The starting design was an 87-residue minibinder that lay with one of its strands along a strand of its target, an A9CJY8-like N-terminal domain-containing protein from Nocardioidaceae.

Target sequence: MSIEKYPETLAVVRLGPGAEVPGWAESSSVFAILATATETTLVCAARSVPTKSRHERPFTAYRVERGTPVPEGARVLSAFDRDWVLVPGADVERAEEEWRRSGQSVEPAVPTTPGEKQK

Starting binder sequence: SKRYFRADLTSLSEAERREFGRRLARLAGEKPPPGAIVTLVQYMDRGRAIARVRVDDPRIGPDGHEVFDSIDALIARVRAVFAELSQ

In silico complex, binder last:
């Protein structure tokens, strides 16, 4: 089984309930919104997020098969046919080592948009 | 239960996909009914651009998945679900 690693450094942005999602919240190879009556949470490219906003960064996103072990400290956004796992940047090496030891392979997700790669 | 919505955005230009993202962002800015959880993910998957929305609410019947060819139809359908849950 393989784990797909998405290339962007992401931020988790907290917005109040009923708040408009800001215009700077640009989609990239992954973009997510979780909304309840009490809170809206946005996951978007960290480079787009103003320093003054309420947010946490950095995270790396992984798309995993259901049942894949979740590393300690990671957040899970359950969606649809697979899960999305957000790993804090400080934990990425440890998380990928743990996955590799459990028999998983970590492969780059293949973006279709030529201009999305960053150094 | 859950109701799932999907649209394939691959045929849209990059500008059109950004506009769709803004419209979904506006939809998310509308407060969901109490007890509902709305999850949206827009992502690239092997040359396809995919948008998926899930609405979780115990008041939702056992409806399955809905697939849309139109941004307007997907947004309108989610709004209709919100209206049902608010009654």
């Amino acid at each position: 089984m393989s784990i797909e690693k998405y290339p962007e450094t992401l931020a988790v942005v907290r917005l109040g309930p009923g708040a408009e999602v800001p215009g700077w919240a640009e989609s990239s190879s992954v973009f997510a919104i979780l909304a309840t009556a009490t809170e809206t949470t946005l996951v978007c490219a960290a480079r787009s997020v103003p320093t003054k906003s309420r947010h946490e960064r950095p995270f790396t996103a992984y798309r995993v098969e259901r049942g894949t072990p979740v590393p300690e400290g990671a957040r899970v956004l359950s969606a649809f046919d697979r899960d999305w796992v957000l790993v804090p940047g400080a934990d990425v090496e440890r998380a990928e080592e743990e996955w590799r030891r459990s028999g998983q392979s970590v492969e780059p997700a293949v973006p279709t948009t030529p201009g999305e790669k960053q150094k | 239960s859950k109701r799932y919505f999907r649209a394939d955005l691959t045929s849209l230009s990059e500008a059109e996909r950004r506009e769709f993202g803004r419209r979904l962002a506006r939809l998310a800015g509308e407060k969901p009914p109490p007890g509902a959880i709305v999850t949206l993910v827009q992502y690239m998957d092997r040359g396809r651009a995919i948008a998926r929305v899930r609405v979780d609410d115990p008041r939702i019947g056992p409806d399955g998945h809905e697939v849309f060819d139109s941004i307007d139809a997907l947004i309108a359908r989610v709004r209709a679900v919100f209206a049902e849950l608010s009654q």

All structures and outcomes here were computed, with predicted complexes scored at the interface, and none was measured.

In the binder's second strand, V38, L40, Q42 and M44 made backbone hydrogen bonds with target A35, I33, F31 and S29, respectively. Between them, binder V41 and Y43 rested against target W84, while the first and third strands met target F80. Each candidate was built on and compared with the reference, meaning the best design so far.

The first candidate carried P33L, in a binder loop where the proline grazed target A37. The predicted effect was neutral. Leucine made the same glancing contact, apparently finding nothing more to pack against, and was not kept.

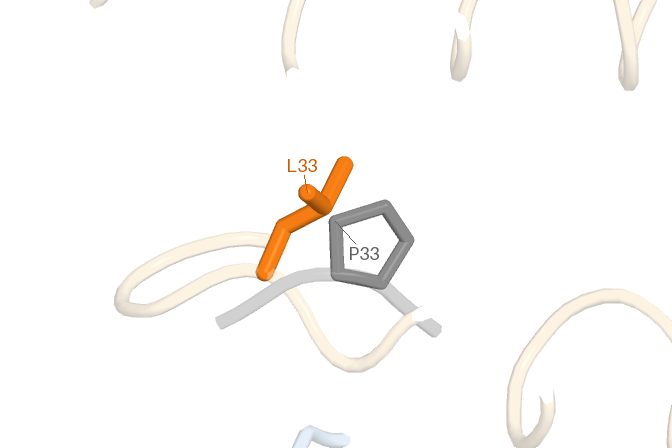
Binder replacement P33L, with no target residue near enough to draw; close-ups show old side chains in gray, new ones in orange and target residues in blue. In every panel, a dashed line is a polar contact in that particular model; the description keeps to bonds found in a majority of the models.

R17H and P32M came together. Binder R17, in the first helix, had no stable partner, while loop residue P32 lay against target A35 and T36. The pair scored level with the reference and was dropped. Histidine only brushed target S27, methionine held on to T36 alone, and binder V41 lost its packing with target F80.

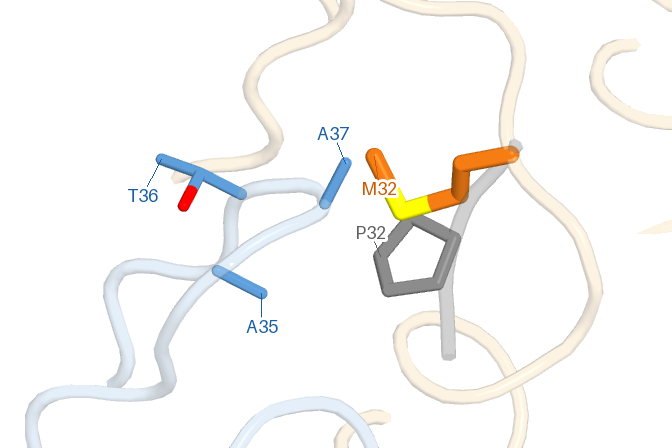
P32M beside target A35, T36 and A37.

Q42V and M44T altered the binder's second strand, where the old residues packed against target F31 and S29. The combination was predicted to be neutral and was set aside. That packing disappeared but the backbone hydrogen bonds survived, suggesting that strand pairing mattered more here than the side chains.

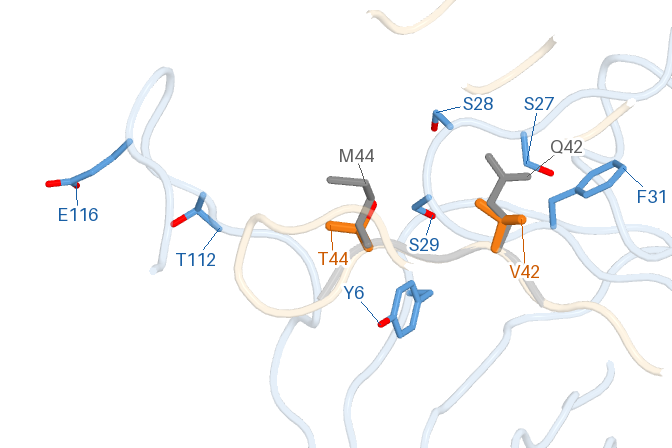
Q42V and M44T with target residues including Y6, S29 and F31.

D45A removed a second-strand aspartate that formed a salt bridge with target R63 but also sat near the negative charge of target E4. This was neither a better nor a poorer predicted binder, so aspartate stayed. Alanine lightly touched target Y6, R63 and A109. Losing an attraction and a repulsion together may have evened out.

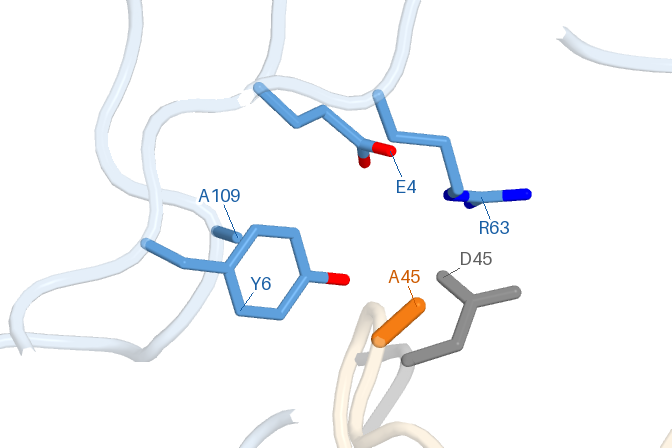
D45A among target E4, Y6, R63 and A109.

In the adjoining binder loop, R46H replaced an arginine with no consistent target contact. The score was essentially unchanged, and the reference stood. Histidine only skimmed target E4, so little seemed to be gained or lost.

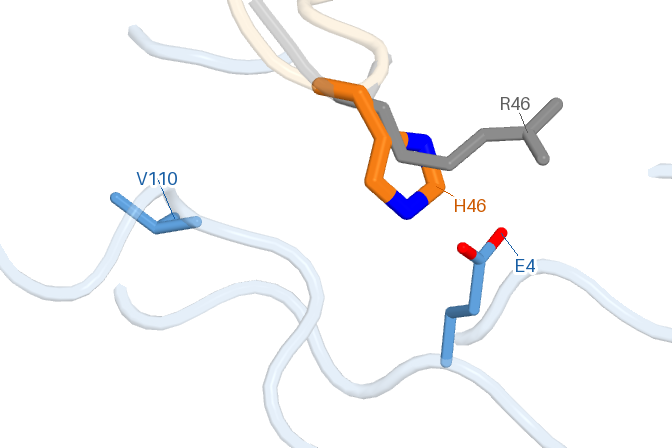
R46H with target E4 and V110.

R54T shortened a third-strand residue that hydrogen-bonded to the backbone of target S78 and leaned on F80. The predicted effect was positive, and this candidate became the reference. Threonine made only light contact with target S78, A79 and F80, and binder V41 and R52 also stopped packing against F80. These losses did not explain the gain, though threonine's preference for strands may have contributed.

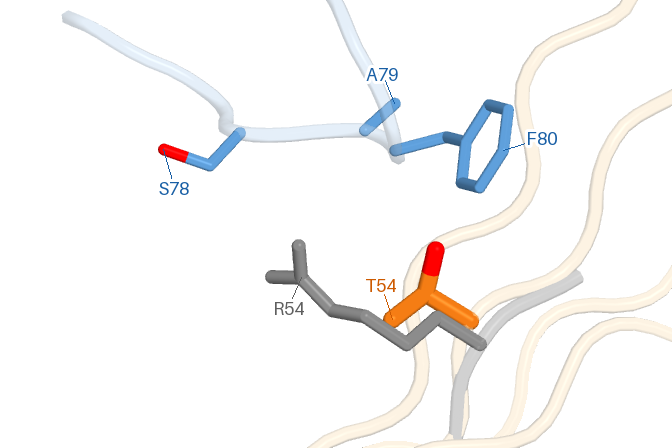
R54T beside target S78, A79 and F80.

V41Y enlarged a second-strand valine that rested on target W84. The candidate was inferior by the score and was discarded. Tyrosine reached target A32, L77 and W84 and hydrogen-bonded to the backbone of S78. More contact need not mean a better fit, and the ring may have crowded a space suited to valine.

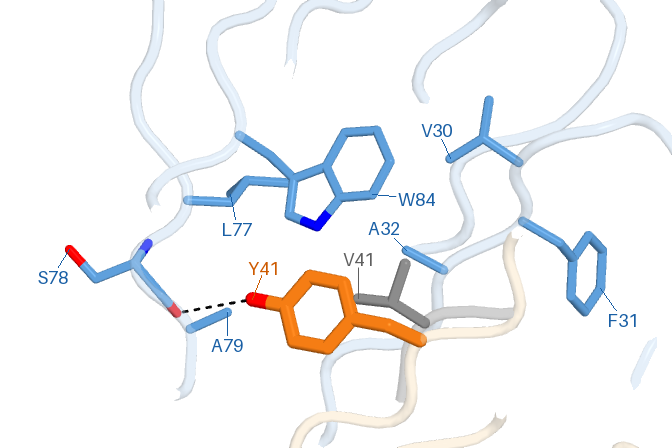
V41Y among target residues including A32, L77, S78 and W84.

Earlier in that strand, V38M changed a residue whose backbone paired with target A35. It was predicted to be beneficial and was carried forward. Methionine kept the same pairing, and the new contacts arose elsewhere: binder Y4 hydrogen-bonded to target R66, and binder R46 packed against target V110 and bonded to P111, backbone to backbone. Engaging this C-terminal tail of the target may have helped, although how methionine encouraged it was unclear.

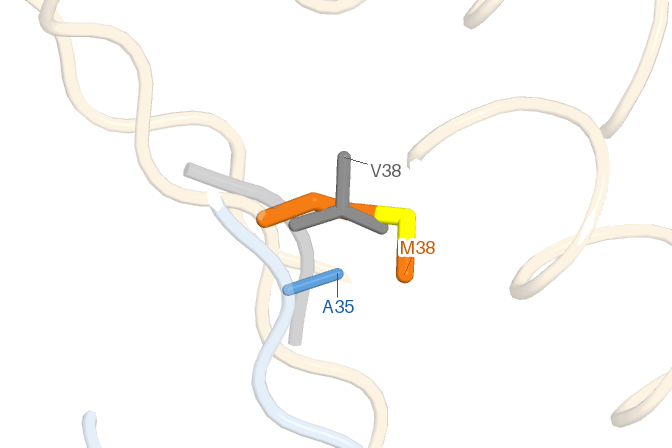
V38M next to target A35.

Y43Q and D45M were combined in the second strand. Binder Y43 had packed against target V30, R63 and W84 and hydrogen-bonded to R63, which was also the salt-bridge partner of binder D45. The predicted effect was strongly negative, and neither was kept. The binder shifted on the target, with glutamine bonding to target Y6 and touching W84, and methionine lying against Y6, A109 and V110. Since D45A had been tolerated, loss of the aromatic ring was the likelier cause, but neither replacement was tested alone.

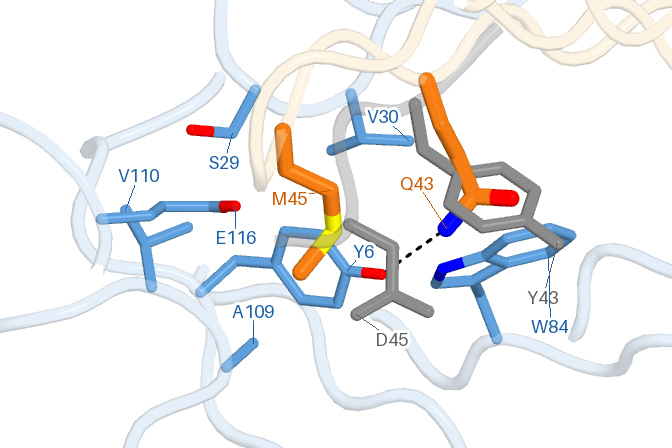
Y43Q and D45M with target residues including Y6, V30, W84 and V110.

The next candidate joined P32H with R52D. The binder's loop proline lay against target T36 and A37, and its third-strand arginine formed a salt bridge with target D81. This was a better predicted binder, and both replacements entered the reference. Histidine packed along target A35, T36 and A37 and hydrogen-bonded to the A35 backbone. Aspartate settled against target A79 and F80, while binder R6 took over the D81 salt bridge and also met F80. Binder T39 regained contact with target L77. The new hydrogen bond, the rearrangement around F80, or both could have accounted for the gain.

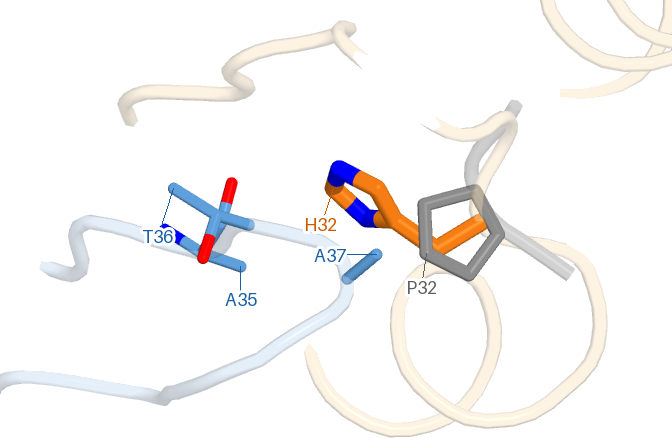
P32H alongside target A35, T36 and A37.

G21V and V67M changed a first-helix glycine that grazed target V21 and I33, and a fourth-strand valine that sat on target F80. Together they were predicted to be neutral and were not retained. The new valine reached target F31 and methionine stayed on F80. Binder D52 came near the like charge of target D81, perhaps offsetting the added packing.

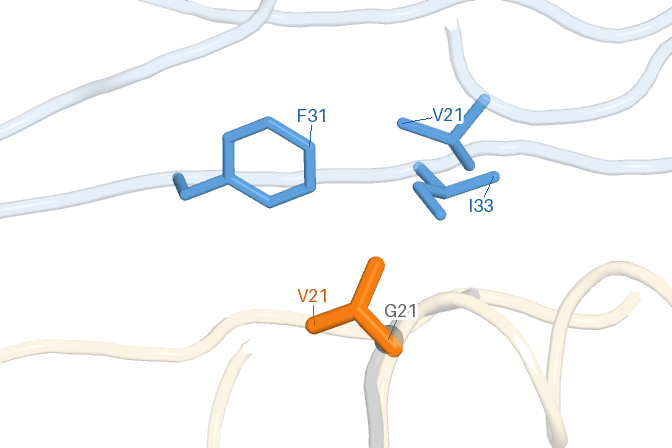
Binder G21V facing target V21, F31 and I33.

D45I again replaced the binder aspartate lying between target E4 and R63. It was neither superior nor inferior by the score, and aspartate remained. Isoleucine made only faint contacts. Binder R46 gained a salt bridge with target E4, but hydrogen bonds from binder Y43 to target R63 and from binder R46 and G47 to target P111 were lost, in what may have been an even trade.

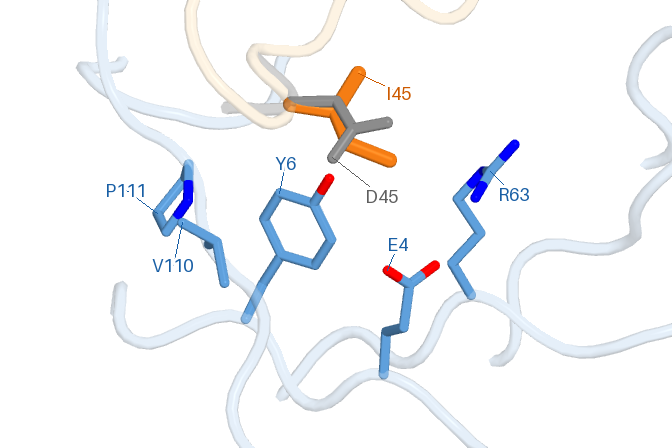
D45I among target E4, Y6, R63, V110 and P111.

P34S and T39L altered a loop proline at the fringe of target A37 and a second-strand threonine resting on target L77. The predicted effect was negligible, leaving the reference in place. Serine stayed peripheral. Leucine touched both L34 and L77 of the target as binder V41 lost L77, so packing seemed mainly to be redistributed.

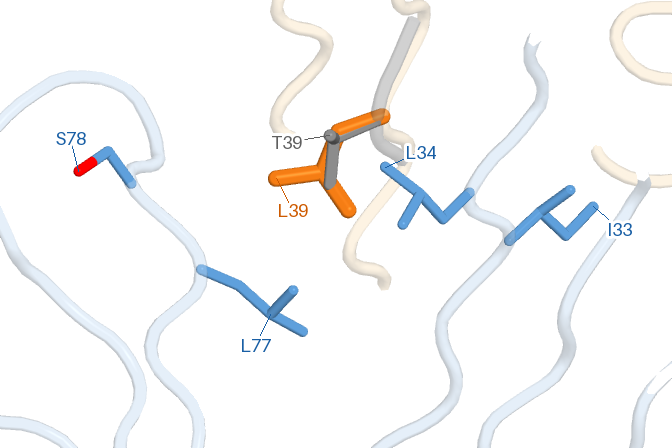
T39L with target I33, L34, L77 and S78.

E14G removed a first-helix side chain that had no lasting contact with the target. It was predicted to be neutral and was not adopted. Glycine found no partner either, consistent with a position that contributed little to the interface.

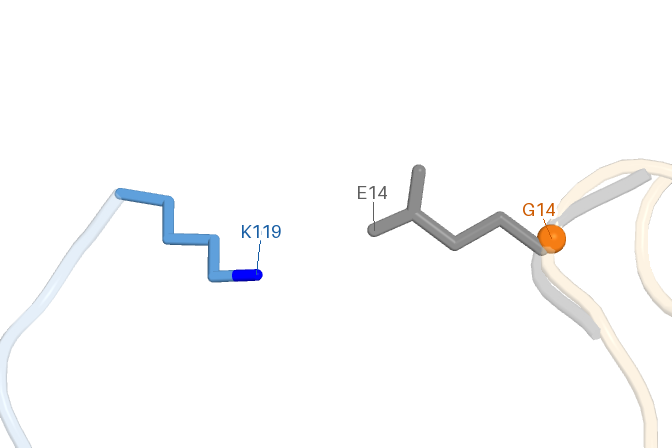
E14G with target K119.

R46D reversed the charge of the binder's loop arginine, which by now packed against target V110 and P114 and made backbone hydrogen bonds with V110 and P111. The result was a far poorer predicted binder, and arginine was retained. Aspartate held no stable target contact, probably because it could not supply the long side chain's packing. R46H had been neutral, but in a reference where this position had not yet engaged the tail.

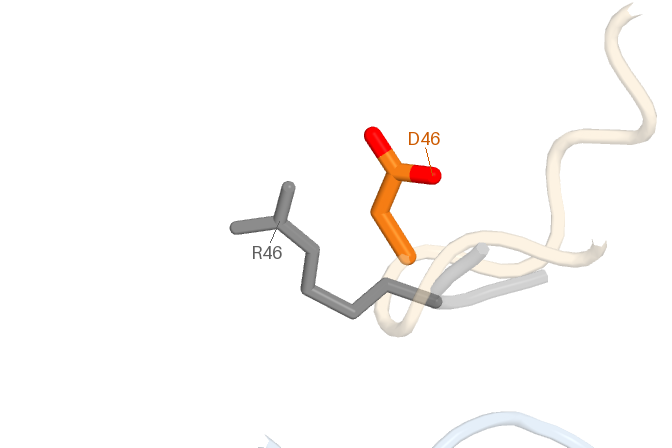
R46D, with the old binder overlaid on the new pose and no target residue near enough to draw.

R18E and L40E introduced glutamates at a first-helix position that brushed target E26 and a second-strand position that both paired with and packed against target I33. The pair was predicted to be deleterious and was rejected. Binder E18 grazed target S27, while E40 kept the backbone pairing but lost the packing. Placing a charge beside hydrophobic I33 was a plausible cause, though the replacements were not separated.

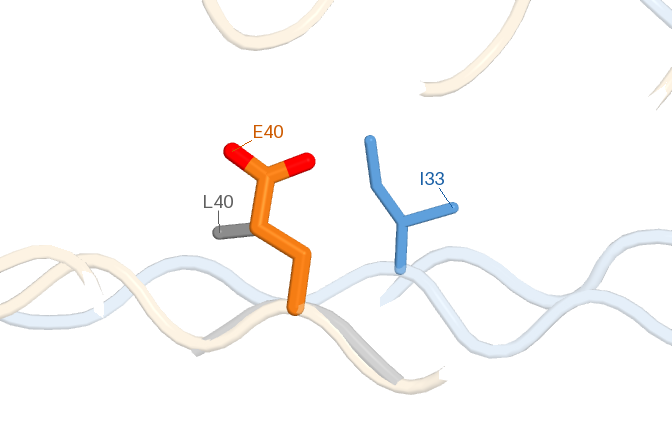
L40E next to target I33.

Q42R replaced the second-strand glutamine that paired with and lay against target F31. The predicted effect was neutral, so glutamine stayed. Arginine preserved the backbone bond and exchanged the packing for a hydrogen bond to target S27, again suggesting a tolerant position.

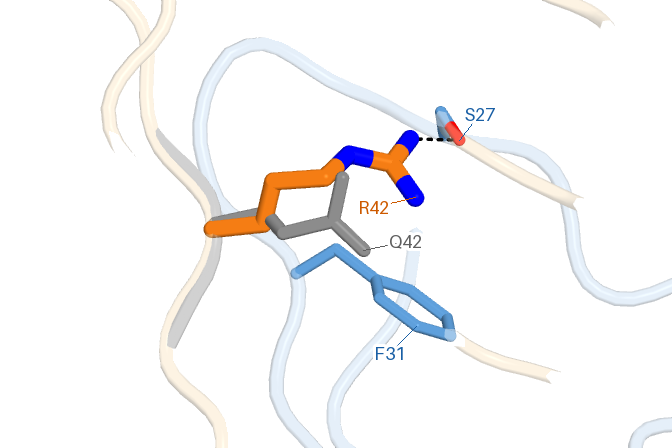
Q42R with target S27 and F31.

The best design overall carried P32H, V38M, R52D and R54T. It was a far better predicted binder than the start, and its interface was modelled with confidence.

Final binder sequence: SKRYFRADLTSLSEAERREFGRRLARLAGEKHPPGAIMTLVQYMDRGRAIADVTVDDPRIGPDGHEVFDSIDALIARVRAVFAELSQ

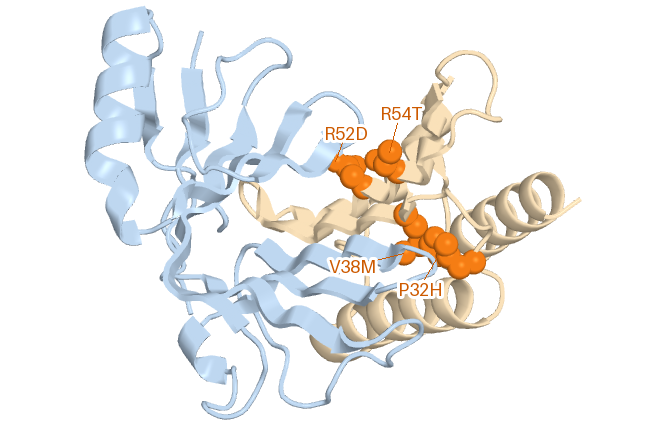
The final complex, with the target in pale blue, the binder in pale orange and side chains that differ from the start as orange spheres.

Against this target, the predictions favored a strand pairing through binder positions 38, 40, 42 and 44 with target A35, I33, F31 and S29. Along it they preferred methionine at 38 and a compact hydrophobic residue at 41 and, judging from paired replacements, leucine at 40 and tyrosine at 43. Once the target's tail was engaged, they favored arginine at binder position 46. Near target F80 they preferred threonine to arginine at binder 54, and they favored aspartate at 52 jointly with histidine at 32, with binder R6 supplying the salt bridge to target D81.

Binder positions 42, 44 and 45 tolerated other side chains, as did the peripheral 14, 33 and 34. The changes to avoid, by these predictions, were a bulky ring at 41, an acidic residue at 46 and, less certainly, a negative charge at 40 or loss of the aromatic ring at 43.